The target was a MazF family transcriptional regulator.

Target sequence: MPFVRGQVYFCDLGYGEKPWLVVSNNARNRALGSALVARITTSRKPPLESIVQLQHDDVLAGSVLCDDIETIYADDDLRRAGALTLDTMVKVDRALKVAFRVN

Starting binder sequence: MEIIRLKIERDEDRDENIYKLKVYDEDKDEYLPADAYLVSAGDNDYEVYDAKTGKLAPYIFFYDPENKKSVLIDLATDEEYVVERDDDVELN

Predicted starting complex, target first:
Amino acid sequence: MPFVRGQVYFCDLGYGEKPWLVVSNNARNRALGSALVARITTSRKPPLESIVQLQHDDVLAGSVLCDDIETIYADDDLRRAGALTLDTMVKVDRALKVAFRVN
Amino acid sequence: MEIIRLKIERDEDRDENIYKLKVYDEDKDEYLPADAYLVSAGDNDYEVYDAKTGKLAPYIFFYDPENKKSVLIDLATDEEYVVERDDDVELN
Repeated sequence: MPFVRGQVYFCDLGYGEKPWLVVSNNARNRALGSALVARITTSRKPPLESIVQLQHDDVLAGSVLCDDIETIYADDDLRRAGALTLDTMVKVDRALKVAFRVN
Repeated sequence: MEIIRLKIERDEDRDENIYKLKVYDEDKDEYLPADAYLVSAGDNDYEVYDAKTGKLAPYIFFYDPENKKSVLIDLATDEEYVVERDDDVELN
């Protein structure tokens, strides 16, 4: 099953089962059989531009930590948890640029 | 491989990487709004979002360099479509 940017997975990457947002593009995900994911958390965080608050119409509550990046693989023990909305992903796009200081 | 006829349009109210999508309706002989956005993700690959709900739709749109065609994959059915475009929009 291909990873699609915007999908949310629960996976234990050594921190207990946590939700992770796919932020890598679909072509890269297909070619490499893996995805780069950003952590979703309910912990309070300072108001950084690299942290995106989830909206009421998103599949989960909390925020996306766009600088907290891991890799997941197709053979990991993953549980799909839906996807974020377009409006939220537009904010994630901008937050990723801030987190990595790119235009 | 099946064929789907699409028209892609810019949306002035959205970021430059977000496009409206129309699908040809054979009964009406015209392109109708699919209520979908096509969103560029780089590498000639695009996500599809439902325009009414803002939710990710179970499709991938991409350019296939081997066949020199755009392809739409329905992830719910595993069906693949060759996309025939009736537009001159340059996708980024």

All structures and effects on binding described here were computed, and none was tested by experiment.

The first variant, D35P, ranked about the same as the starting binder. Position 35 lay in a binder loop, where neither aspartate nor the more rigid proline made lasting contact with the target. The starting binder remained the template, the best design so far and the parent of the next variant.

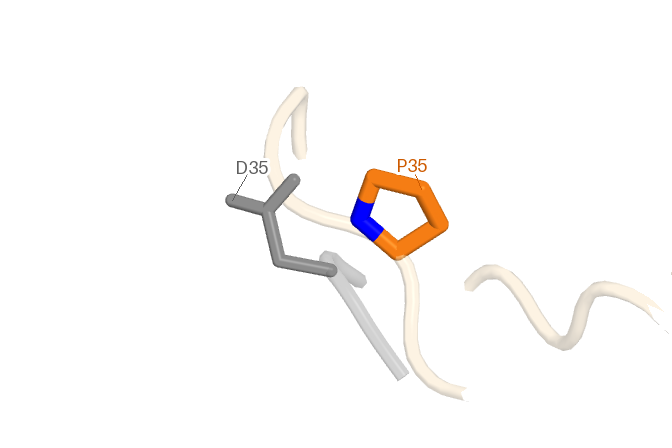
D35P, with the old side chain in gray and the new one in orange; target residues, blue in the close-ups, are here too distant to be drawn. Each close-up shows one of several predicted models, with close polar atoms joined by dashes; the text follows the consensus of the predictions, so the two can differ.

With A41N, in binder strand 4, predicted affinity rose. Alanine had rested against target Asn25, whereas asparagine reached target Arg5 and used its own backbone to hydrogen-bond to Asn25. Binder Glu47 also gained a hydrogen bond to target Asn26, although binder Leu56 and Ile60 lost contact with target Val4. The added polar interactions probably outweighed the lost packing, and A41N entered the template.

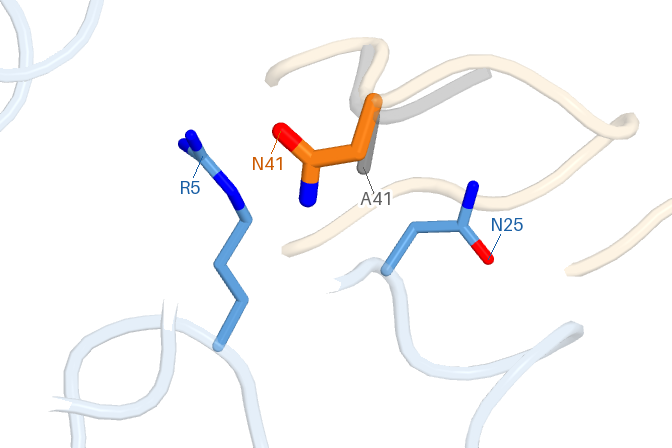
A41N beside target Arg5 and Asn25.

The D35K variant ranked worse and was set aside. Lysine, like aspartate, had no steady partner on the target. Elsewhere, binder Asn41 left target Arg5 and binder Glu47 lost its bond to target Asn26, while binder Leu56 returned to target Val4. The charge reversal may have acted indirectly, by a route the contacts did not reveal.

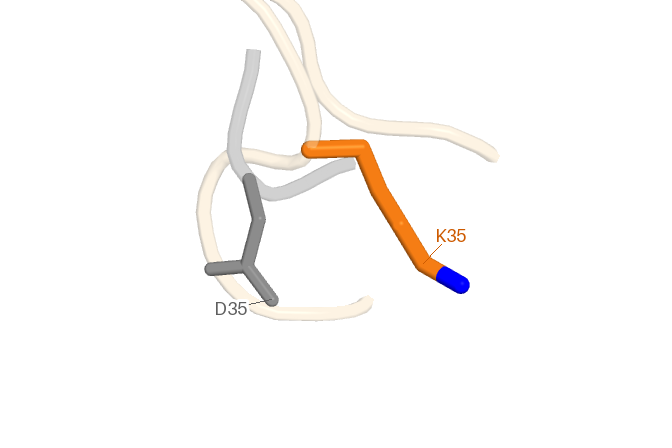
D35K, with no target residue near enough to be drawn.

Predicted affinity fell sharply with D45Q, in binder strand 5. Aspartate had nestled against target Asn25 and Asn26, hydrogen-bonding to the backbone of the latter. With the longer, neutral glutamine, the binder could not be placed reliably on the target. This suggested a need for a short or charged side chain, and Asp45 stayed.

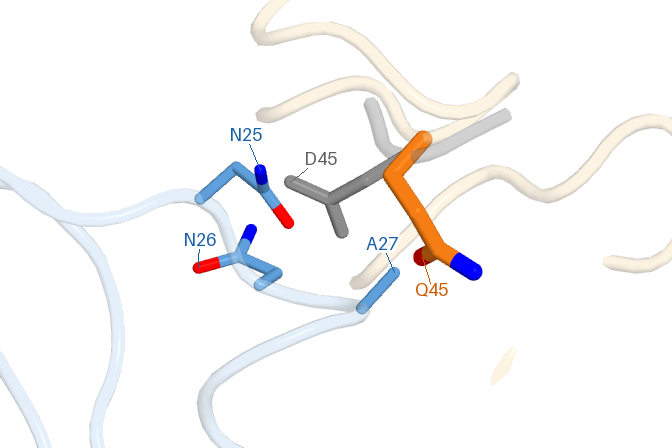
D45Q with target Asn25, Asn26 and Ala27.

The paired loop substitutions D15N and L56F ranked far worse. In the template, Asp15 formed a salt bridge with target Arg94 and Leu56 lay against target Ala83, but the variant had no dependable binding orientation. The lost charge, the bulkier ring or both could have been responsible. Neither substitution was kept.

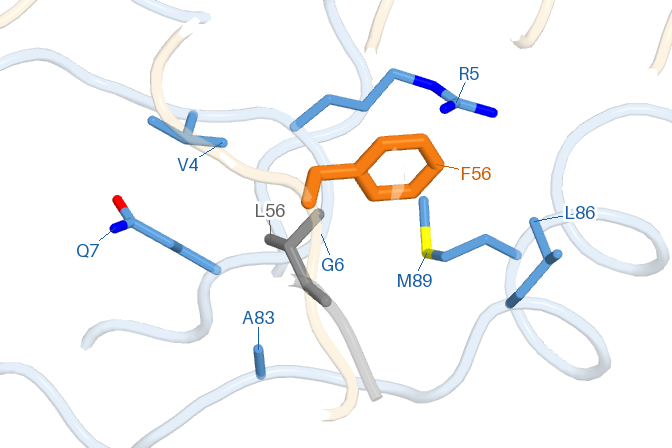
L56F among target Val4, Arg5, Gln7, Ala83, Leu86 and Met89.

G54N gave a much lower predicted affinity and was discarded. This binder loop glycine had made a backbone-to-backbone hydrogen bond with target Leu86, and with asparagine the arrangement of the complex became uncertain. Glycine permits close approaches and unusual backbone angles, either of which the loop may have needed.

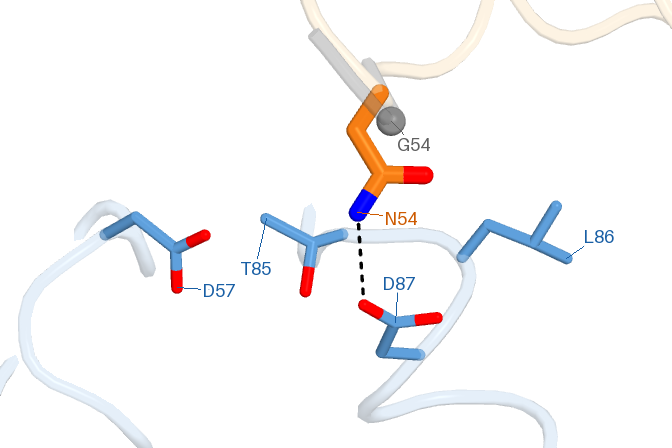
G54N near target Asp57, Thr85, Leu86 and Asp87.

A variant combining N41S with E79R, in binder strand 8, ranked better. Serine gave up asparagine's contact with target Arg5 and its bond to Asn25, instead lying against Asn25 and hydrogen-bonding to the backbone of target Asn26. Binder Asp45 lost its own bond to that backbone, while binder Leu56 and Ile60 regained target Val4. Position 79 had no steady contact before or after. Serine thus seemed the likelier contributor, but the two effects were not separated, and both substitutions joined the template.

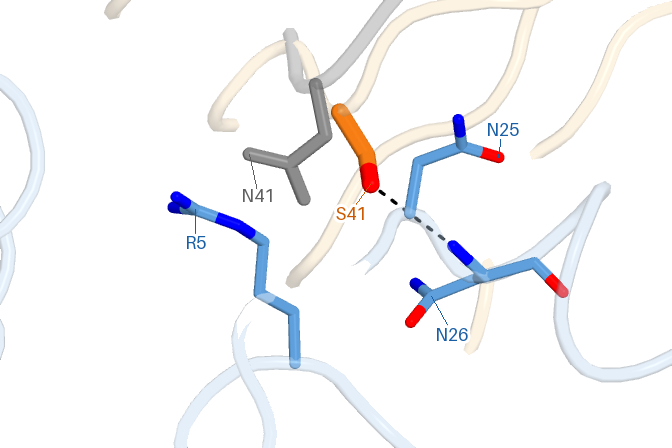
N41S with target Arg5, Asn25 and Asn26.

The conservative substitution D45E ranked far worse. Glutamate preserved the contacts with target Asn26 and Ala27 and the salt bridge to target Arg30, but its hydrogen bond went to the backbone of Ala27 instead of to Asn26. Binder Asp43 gained contact with target Ala27, and binder Ile60 lost target Val4. Negative charge alone was apparently insufficient when the side chain was one methylene longer, and the template kept aspartate.

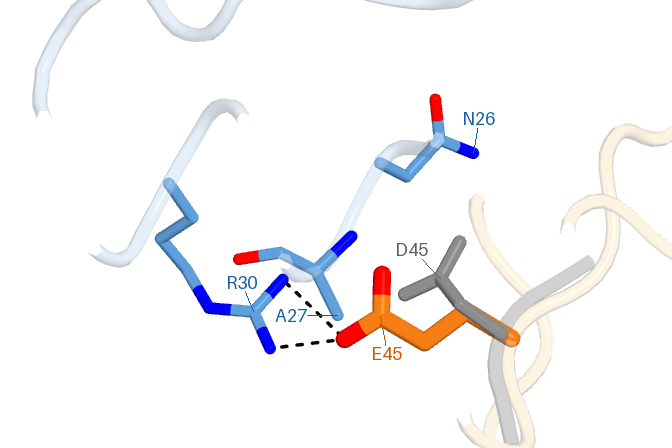
D45E facing target Asn26, Ala27 and Arg30.

N17G left predicted affinity essentially unchanged. The binder loop asparagine had only grazed target Asp93, and glycine made no lasting contact, so there was probably little to lose. The substitution was not adopted.

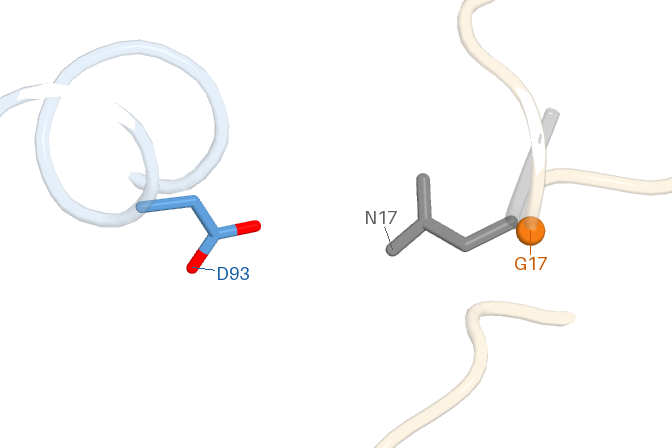
N17G near target Asp93.

Y46P, in binder strand 5, ranked about level with the template, which stayed as it was. Both tyrosine and proline merely brushed target Asn26. Binder Asp45 now bonded to Asn26 through its backbone, and binder Asp43 exchanged a hydrogen bond to target Asn25 for contact with Ala27. Binder Leu75 met target Met1, while binder Ile60 left target Val4. These gains and losses may have offset one another.

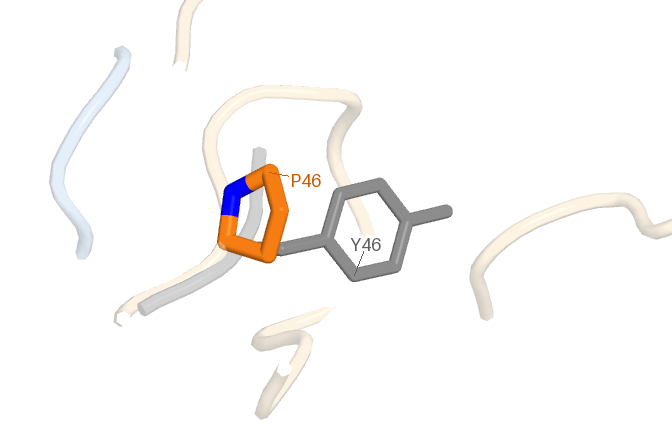
Y46P, with no target residue close enough to be shown.

Predicted affinity was higher with E47N, also in strand 5. Glutamate had simply leaned on target Arg5, whereas asparagine hydrogen-bonded to both the backbone of Arg5 and target Asn26. A short amide, able to donate and accept hydrogen bonds, appeared to suit this spot better than a carboxylate, despite the neighboring arginine. Binder Ser41 and Leu75 gained contact with target Arg5 and Met1, respectively, and binder Asp45 and Leu56 lost target Ala27 and Val4. E47N was carried forward.

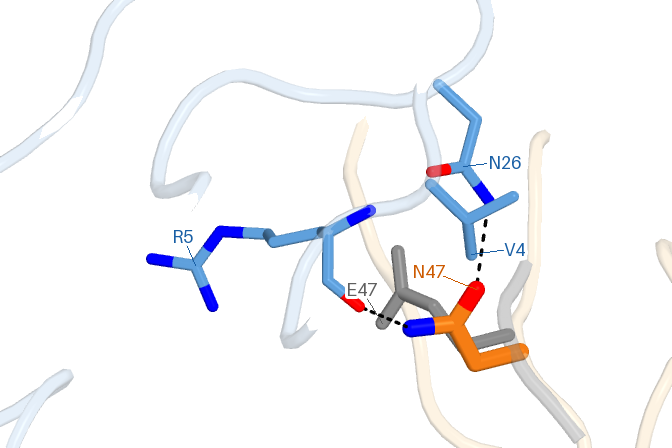
E47N with target Val4, Arg5 and Asn26.

Together, R14K and Y49E ranked worse, and both were dropped. In its binder loop, lysine failed to reproduce arginine's salt bridge to target Asp87, and the adjacent bridge from binder Asp15 to target Arg94 disappeared too. In strand 5, glutamate still touched target Leu86, as binder Ile18 now did, but it put a charge where tyrosine had offered an aromatic face to the leucine. Either substitution could have caused the decline.

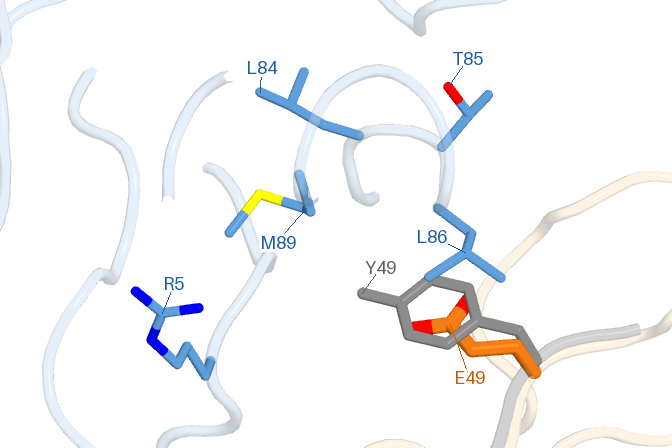
Y49E among target Arg5, Leu84, Thr85, Leu86 and Met89.

With D45L, predicted affinity fell. Leucine lay against target Asn26 and Ala27, but its nonpolar side chain could supply neither aspartate's hydrogen bond to Asn26 nor its salt bridge to target Arg30. Binder Ser41 also lost its hold on target Asn25 and its bond to the Asn26 backbone. Packing seemed a poor replacement for these polar links, and the template was retained.

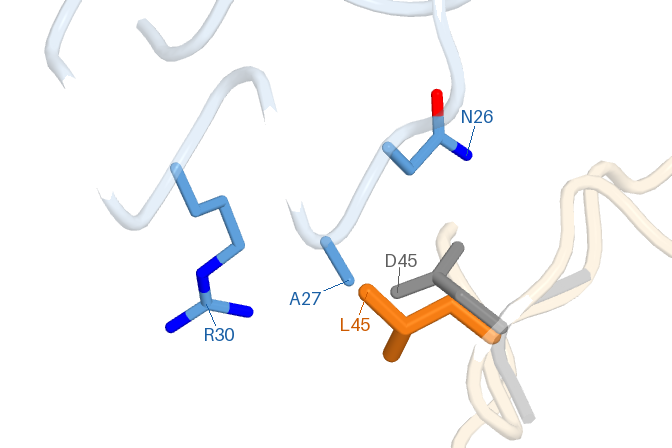
D45L beside target Asn26, Ala27 and Arg30.

The variant carrying G42L and G54W ranked far worse and was not pursued. Leucine in binder strand 4 pressed against target Asn25, which glycine had scarcely reached. Tryptophan kept the loop's backbone bond to target Leu86 and added packing against it. However, binder Tyr37 lost Leu86, and binder Ser41 lost Asn25 and its bond to the target Asn26 backbone, although binder Asp45 gained bonds to the target backbone. The large side chains may have displaced existing partners, but their separate costs were unknown.

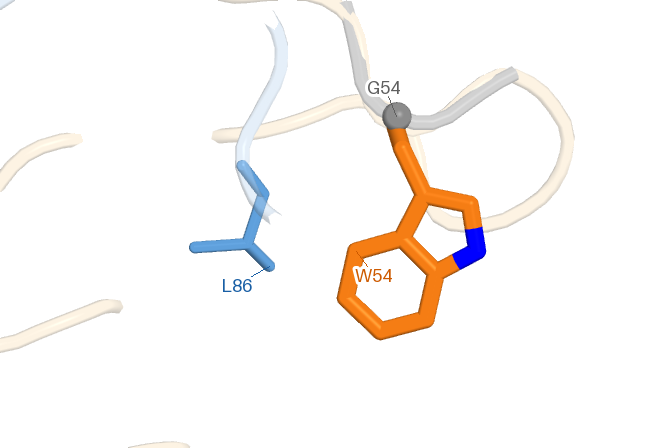
G54W next to target Leu86.

S41N, which restored asparagine in strand 4, ranked better and was taken into the template. Contact with target Arg5 and Asn25 persisted, while serine's bond to the target Asn26 backbone gave way to one from the binder backbone to Asn25. Binder Asp45 took over the Asn26 backbone and settled against target Asn25 and Ala27, losing its salt bridge to Arg30. Unlike the earlier Asn41 template, this one contained Asn47 and Arg79. The preference at position 41 may therefore have depended on its surroundings, or the earlier gain may have owed something to E79R.

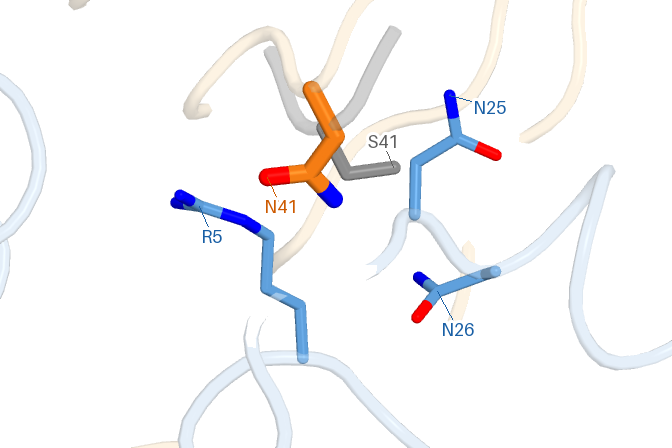
S41N alongside target Arg5, Asn25 and Asn26.

Predicted affinity was far lower with D45P, which was rejected. Proline touched target Asn26 and bonded to it through the binder backbone, but it lacked aspartate's polar side chain and its contacts with target Asn25 and Ala27. Binder Asn41 and Asp43 both lost their hydrogen bonds to Asn25, suggesting that the disturbance spread through the neighboring network.

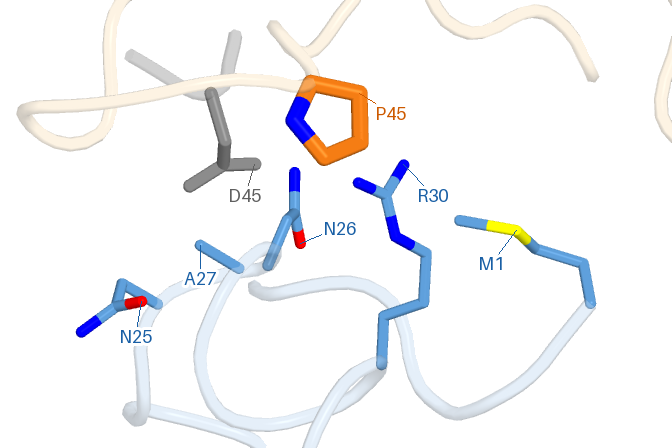
D45P with target Met1, Asn25, Asn26, Ala27 and Arg30.

The best design overall was the template established by S41N. It differed from the starting binder by A41N, E47N and E79R, ranked far better, and had a confidently predicted interface.

Final binder sequence: MEIIRLKIERDEDRDENIYKLKVYDEDKDEYLPADAYLVSNGDNDYNVYDAKTGKLAPYIFFYDPENKKSVLIDLATDREYVVERDDDVELN

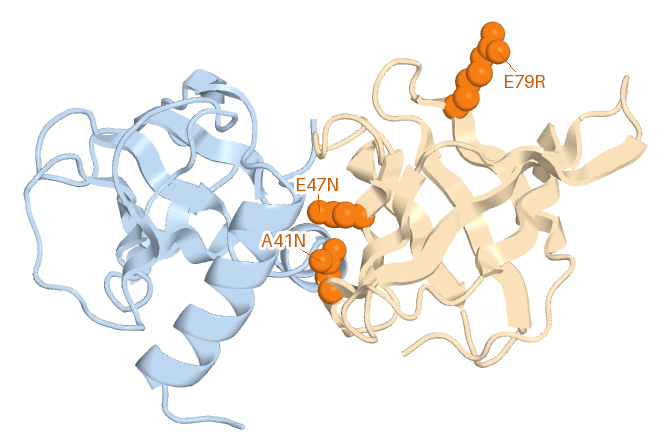
The final complex, with the target in pale blue, the binder in pale orange and the side chains introduced by A41N, E47N and E79R as orange spheres.

Against this target, the predictions favored short polar side chains around target Arg5, Asn25, Asn26 and Ala27. Binder Asn41, Asp43, Asp45 and Asn47 formed the hydrogen-bond network there, with backbone atoms on both sides taking part. Asparagine at positions 41 and 47 was supported by single substitutions, whereas Arg79 was never tested alone. Aspartate at position 45 outranked glutamine, glutamate, leucine and proline, apparently for its reach and hydrogen bonding, since the best design did without the salt bridge to target Arg30.

The favored designs also met target Leu86 with aromatic Tyr37 and Tyr49 and the backbone of Gly54, and paired binder Arg14 and Asp15 with target Asp87 and Arg94. Nonpolar binder residues completed the interface: Leu56 on target Ala83, Ile60 on Val4 and Asn26, Phe62 on Asn26 and Ala27, and Leu75 on Pro2. The peripheral substitutions N17G, D35P and Y46P were tolerated without benefit, though D35K was unfavorable. Above all, the predictions argued against replacing binder Asp45 or Gly54 and, on the weaker evidence of paired substitutions, against disturbing the loop salt bridges, placing a negative charge at position 49 or adding bulk at positions 42 and 56.